Side-chain swaps in a minibinder against the ERCC4 domain of EP364R

A phenylalanine flanked by aromatic and aliphatic neighbours on a beta strand marked the centre of this site. It belonged to the ERCC4 domain of EP364R from African swine fever virus, the target of a 94-residue minibinder. Every structure and every effect on binding was computed, not measured.

Target: FLVADHREHHVIPFLKTDFHHMHQNPIQKNQAFLEIKQLFTGDYLICKSPSTILACIERKTYKDFAASLKDGRYKNRQKMLSLREQTNCQLYFFVEGPA

Starting binder: MRFILILRDEKGERRREVSEKEVIEVMERKVEAVRSGKKKRGAALFEGEDVTIVFVAKSEDDPEEKLYLLLRILRVVLRRFGVPFPKDDPLFYN

Structure prediction before any mutation:
Amino acid sequence: FLVADHREHHVIPFLKTDFHHMHQNPIQKNQAFLEIKQLFTGDYLICKSPSTILACIERKTYKDFAASLKDGRYKNRQKMLSLREQTNCQLYFFVEGPA
Amino acid sequence: MRFILILRDEKGERRREVSEKEVIEVMERKVEAVRSGKKKRGAALFEGEDVTIVFVAKSEDDPEEKLYLLLRILRVVLRRFGVPFPKDDPLFYN
Repeated sequence: FLVADHREHHVIPFLKTDFHHMHQNPIQKNQAFLEIKQLFTGDYLICKSPSTILACIERKTYKDFAASLKDGRYKNRQKMLSLREQTNCQLYFFVEGPA
Repeated sequence: MRFILILRDEKGERRREVSEKEVIEVMERKVEAVRSGKKKRGAALFEGEDVTIVFVAKSEDDPEEKLYLLLRILRVVLRRFGVPFPKDDPLFYN
């Protein structure tokens, strides 16, 4: 299932709309497809279960991402790297350009 | 640092090793192609040692278009992990 950080204010309404039909299925009514909560690491998680994280996703603008590669800040992704070490999840950057 | 650029076309998927500088150059080329009107959208996928980079360039400053492309990329990642995603999205029908 997808977990979205609660601060993704502009995205969450569209996610709720997209997932609405899946939550209304009587057979799957008690299954989580979308959860919104505060995340310590990343902007989105993809989970197999509440205890199993498959992927962690962080959004970046193109300008911020390119600057981080040029000045070496890209290597200092301590929170995401720590999460991967603890969970063996895959890490993603969503890079959007132009800003 | 080294990345693998993943190239997809009608004949399949190809992989090419690129440097950090080349990552930036590829992204800049796709932004320029969109800005010049040669393409409506650009996309690139890079696999790094620790992280996969999903890049999207778009032709407009429309806030709705930015949000739409983000949602499209998110669905692609959900599909890769076999996570159920919402009903068909008309904008992802080619």

Binder residues 52 to 58 paired their backbone with target residues 91 to 97. The binder's first helix lay against target Tyr62, Phe65 and Leu69, while its second covered the central Phe94 and reached target Val11, Phe14 and Ile46. Each step was compared with the parent sequence, the best design so far, and only improvements were carried forward.

In step 1, provided V51M/V54F/F55Y/P86S was present, the binder's predicted grip held steady. Binder Phe54 added contact with target Tyr92, and binder Tyr55 hydrogen-bonded to the backbone of target Gly97. Binder Ser86 bonded to target Asp18 but left Phe19 and Met22, so gains and losses may have cancelled.

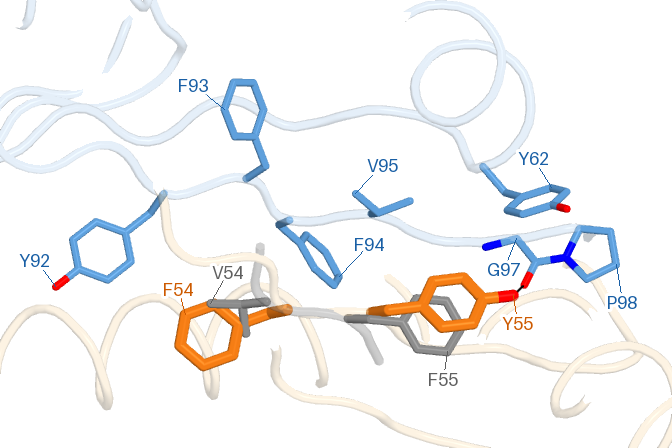
V54F and F55Y, with old side chains in gray, new ones in orange, and target residues including Tyr62, Tyr92 and Gly97 in blue. Only one of the repeated predictions is pictured each time, with dashes for its possible hydrogen bonds; the text follows the consensus of the predictions, so the two can differ.

With D50Y/V77W in step 2, the modelled binder gripped about as well as before. Binder Tyr50 gave up salt bridges to target Arg77 and Arg84 and rested against Arg77, Leu81 and Leu91. Binder Trp77 added target Ile57 to valine's contacts, perhaps offsetting the lost charge pairing.

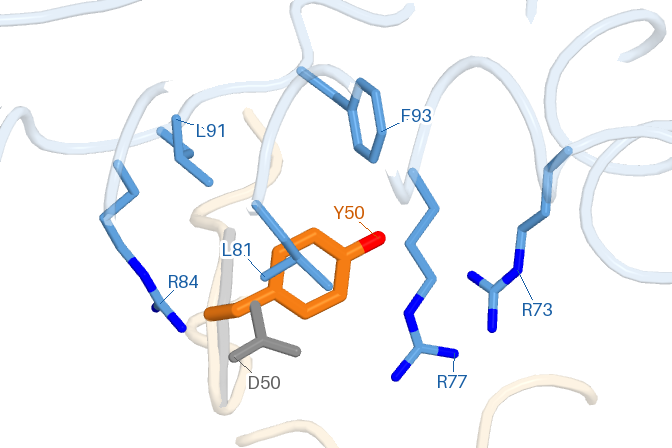
D50Y beside target Arg77, Leu81, Arg84 and Leu91.

The binder with V51M alone, step 3, was expected to bind about as avidly as the parent sequence. Methionine kept target Leu91 and Phe93 and exchanged Tyr92 for Arg77, apparently an even trade.

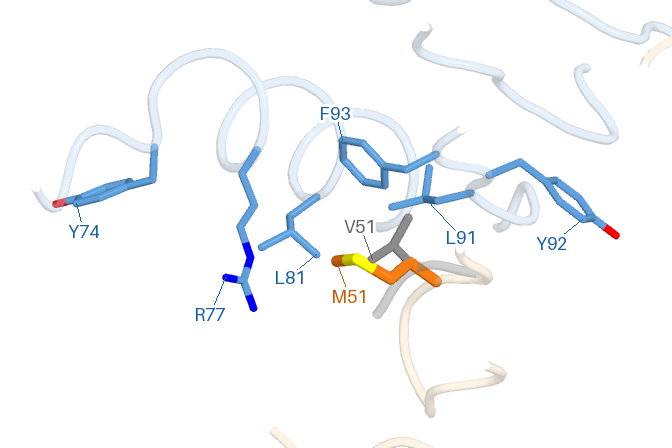
V51M among target Arg77, Leu91, Tyr92 and Phe93.

V77W, applied alone in step 4, yielded a slightly tighter predicted binder and was kept. Valine had touched target Ile46, Tyr92 and Phe94, whereas tryptophan found no stable partner in this pose. The contacts did not explain the gain.

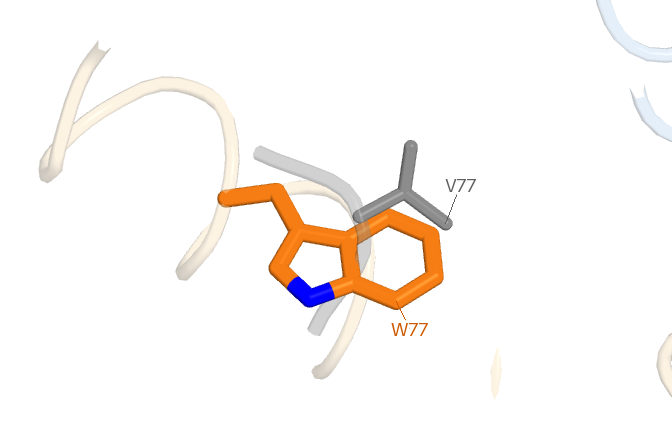
V77W, with the old binder laid onto the new pose and no target residue near enough to draw.

In step 5, with F55L present, the predicted hold stayed about level. The smaller strand residue retained target Val95 but lost Tyr62, suggesting that the aromatic ring was dispensable.

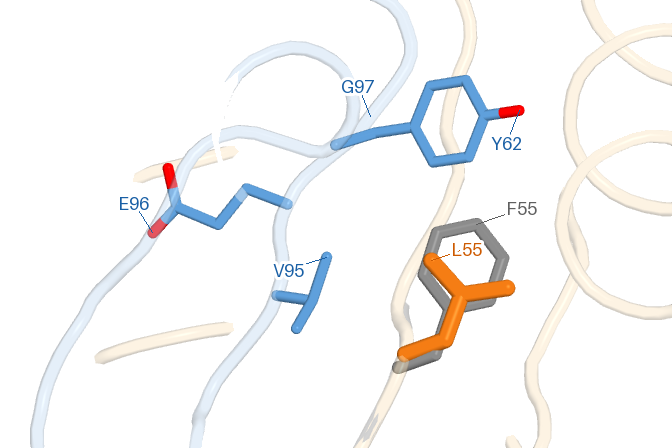
F55L near target Tyr62 and Val95.

With V31I/F55L in step 6, the computed grip was about the same. Binder Ile31, on the first helix, extended valine's contact with target Pro98 to Tyr62 and Gly97. Binder Leu55 again kept only target Val95, and the wider reach of the helix brought no net benefit.

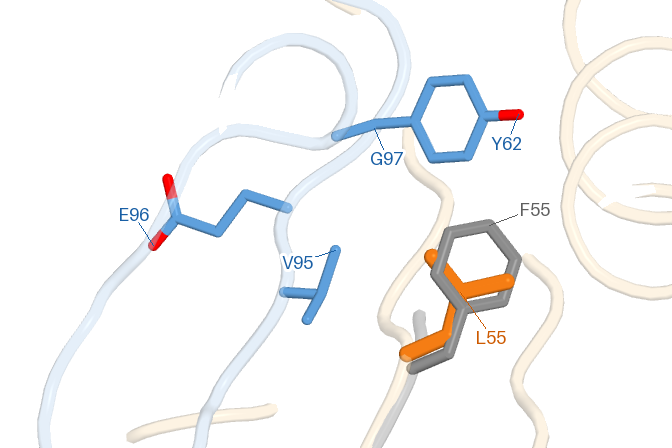
F55L with target Tyr62, Val95, Glu96 and Gly97.

The binder with I73N, step 7, was predicted to bind about as avidly as the parent sequence. Isoleucine had lacked a lasting contact at this second-helix position, while asparagine met target Phe94. A small polar amide may have gained little against that ring.

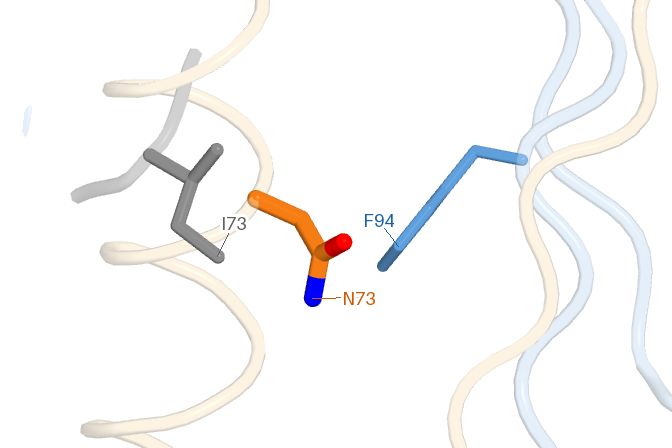
I73N beside target Phe94, with the old binder laid onto the new pose.

V51M/V54F/V56S/P84S, applied in step 8, yielded a looser predicted binder. Binder Met51 traded target Tyr92 for Arg77, while binder Phe54 kept valine's partners and Ser84 remained peripheral. Binder Ser56 preserved its backbone bonds but lost target Phe94. Since the first two swaps had been tolerated earlier, a polar side chain at 56 was a plausible cause, though it was not isolated.

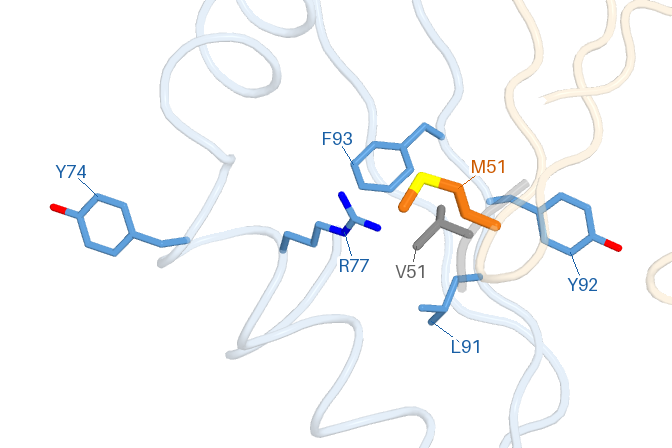
V51M near target Tyr74, Arg77, Leu91 and Phe93.

In step 9, provided P84S was the only swap, the modelled hold hardly changed. Proline and serine both merely grazed target Gln90 and Tyr92, so this loop swap alone was unlikely to explain the preceding loss.

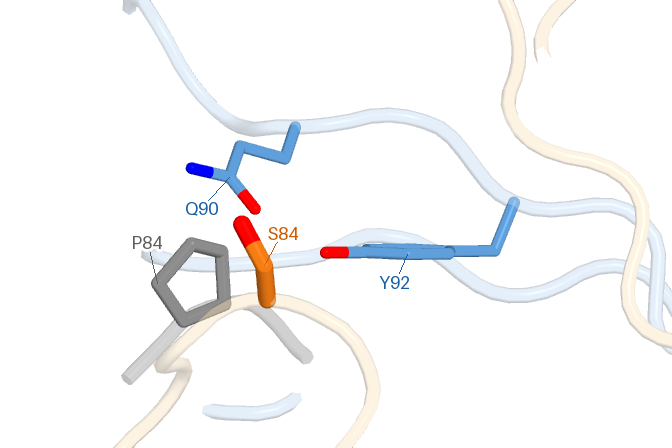
P84S beside target Gln90 and Tyr92.

With V51E/E64W/L78W/P84Y in step 10, the binder was predicted to grip about equally well. Binder Glu51 formed a salt bridge with target Arg77, and binder Trp64 found target Phe14. Binder Trp78 left target Ile46 for a patch including Leu2, Phe19 and Met22, while binder Tyr84 settled against target Leu54 and Gln90. The broader coverage gave no advantage.

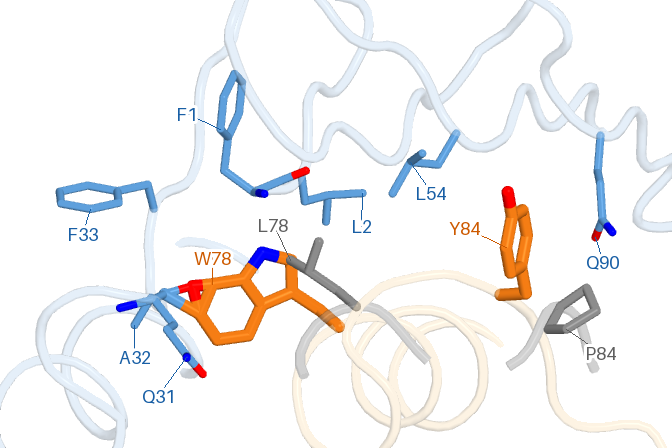
L78W and P84Y among target Phe1, Leu2, Gln31, Leu54 and Gln90.

The binder with V54Y/P84V, step 11, was expected to bind much like the parent sequence. Binder Tyr54 moved its side-chain contact from target Phe94 to Tyr92, and binder Val84 lost proline's glancing contacts. Backbone pairing at 54 survived, which may explain the tolerance.

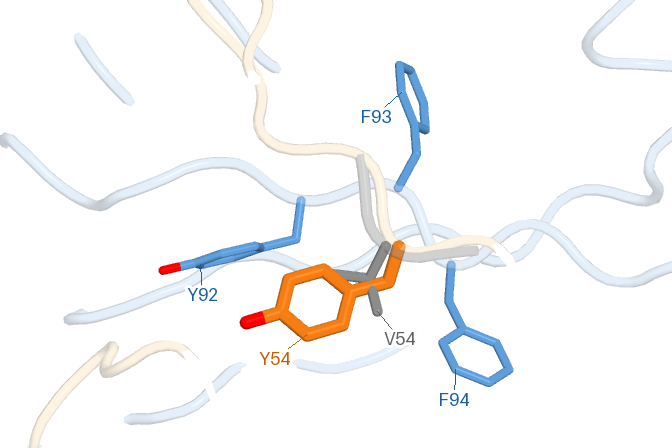
V54Y against target Tyr92, Phe93 and Phe94.

I24L/V31I/I73N/W77V, applied in step 12, yielded a tighter predicted binder, which became the parent sequence. Binder Leu24 added target Phe65 and Lys70 to Ala66 and Leu69, and binder Ile31 again reached target Tyr62 and Gly97. Binder Asn73 met target Phe94, and the restored Val77 regained target Ile46, Tyr92 and Phe94. Both helices may have seated better, but no single swap could take the credit.

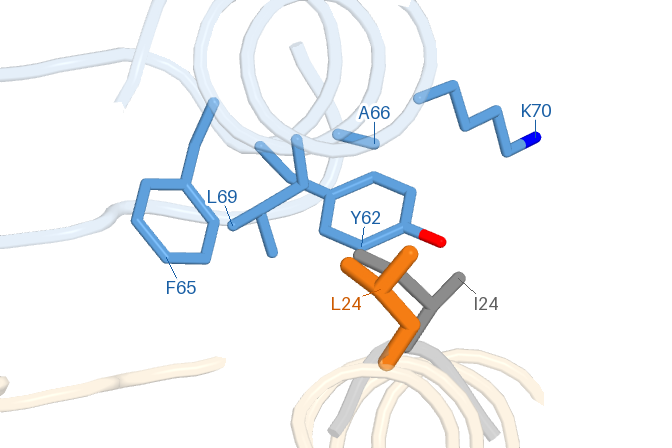
I24L among target Phe65, Ala66, Leu69 and Lys70.

In step 13, with F55L/E60D/L67G/V77I present, the predicted hold loosened. Binder Leu55 and Asp60 kept target Val95 and Pro98, respectively. Binder Gly67 lost target Val11 and only brushed Phe14, while binder Ile77 exchanged target Ile46 and Phe94 for Ile57. Glycine removed a hydrophobic side chain and may have destabilized the helix, although the change at 77 could also have contributed.

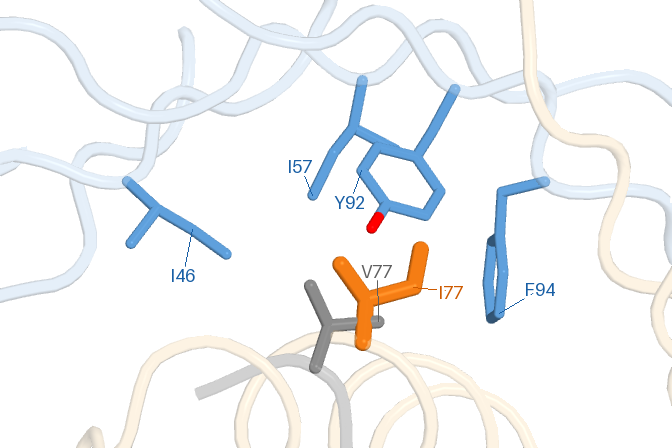
V77I among target Ile46, Ile57, Tyr92 and Phe94.

With V51G/F55L in step 14, the modelled binder gripped about the same. Binder Gly51 replaced contacts to target Leu91, Tyr92 and Phe93 with a backbone hydrogen bond to Gln90. Binder Leu55 took up the backbone bonds to target Phe93 and Val95, suggesting that the strand had slipped in register yet remained paired.

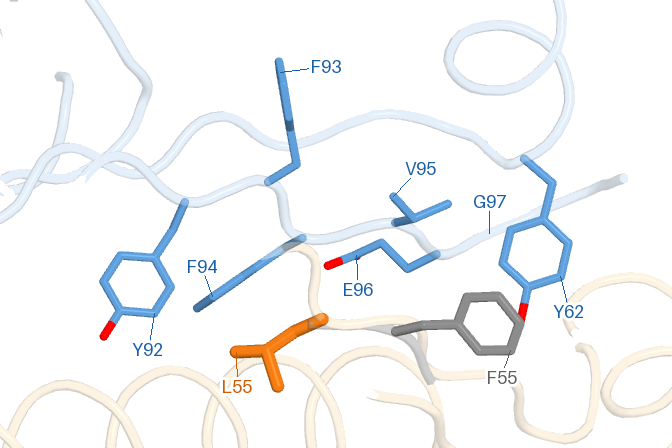
F55L alongside target Tyr92, Phe93, Phe94 and Val95.

The binder with M1D/D50F/T52V/V83W, step 15, was predicted to bind far less avidly than the parent sequence. Binder Phe50 lost the salt bridges to target Arg77 and Arg84, though binder Asp1 left target Tyr74 to pair with Arg77. Binder Val52 lost its backbone bonds to target Leu91 and Phe93, and binder Trp83 left target Ile46 for the patch around Phe19 and Met22. Because step 2 had tolerated losing those salt bridges, disturbed strand pairing seemed a likelier cause, but the swaps were not separated.

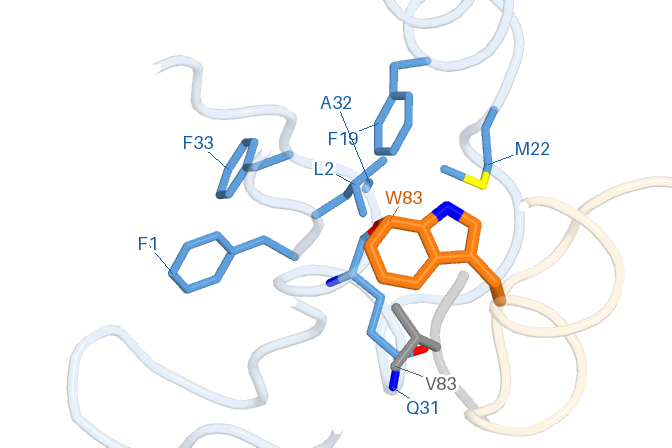
V83W among target Phe1, Leu2, Phe19, Met22 and Gln31.

K58V/R80K, applied in step 16, yielded a slightly tighter predicted binder and was carried forward. Binder Val58 kept the backbone bond to target Gly97, and binder Lys80 kept the hydrogen bond to target Tyr92. These unchanged contacts did not explain the gain. Valine's preference for strands may have helped, as may the loss of a like-charge approach between binder Lys66 and target Arg59.

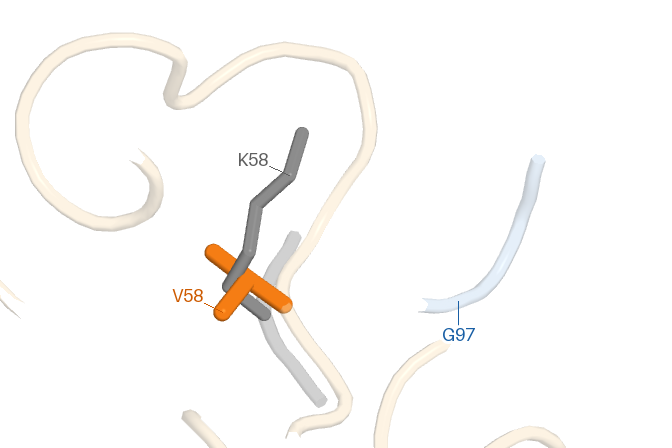
K58V beside target Gly97.

In step 17, with M27I/L67W/L70R/L74F present, the predicted hold loosened slightly. Binder Ile27 lost target Phe65 and Val95, and binder Trp67 lost target Val11. Binder Arg70 left target Val11 and Phe94, pairing with Glu96 but lying near the like-charged Arg59. These costs may have outweighed the new reach of binder Phe74 to target Leu2, Val11 and Leu15.

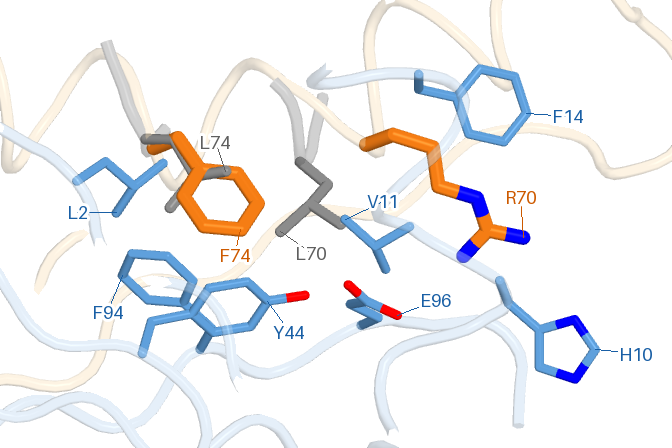
L74F and L70R among target Leu2, Val11, Phe14, Tyr44, Phe94 and Glu96.

The best design came from step 16. It carried I24L/V31I/K58V/I73N/R80K relative to the start and was predicted to bind far better.

Final binder: MRFILILRDEKGERRREVSEKEVLEVMERKIEAVRSGKKKRGAALFEGEDVTIVFVAVSEDDPEEKLYLLLRNLRVVLRKFGVPFPKDDPLFYN

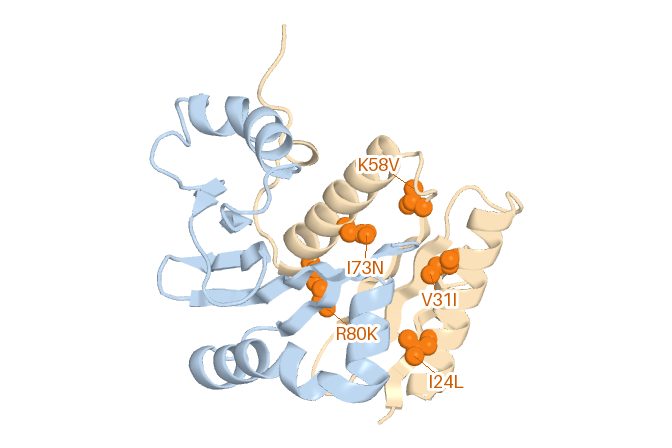
The final complex, with the target pale blue, the binder pale orange and side chains that differ from the start as orange spheres.

Overall, the predictions favored a binder strand paired through positions 52, 54, 56 and 58 with the backbone of target Leu91, Phe93, Val95 and Gly97, flanked by helices bearing medium-sized hydrophobic side chains. Binder Leu24, Met27 and Ile31 covered the target surface around Tyr62 and Phe65. Binder Leu67, Leu70, Leu74 and Val77 covered target Val11, Phe14, Ile46 and Phe94, with binder Phe81 against target Tyr92. At the edges, an acid at binder position 50 met target Arg77 and Arg84, and a hydrogen-bond donor at 80 met target Tyr92.

Binder positions 51, 54, 55 and 84 tolerated varied side chains, and extra aromatic bulk seldom helped. The predictions argued against disrupting the pairing at binder position 52, and against serine at 56, glycine at 67 or arginine at 70, although each warning was inferred from swaps made in combination.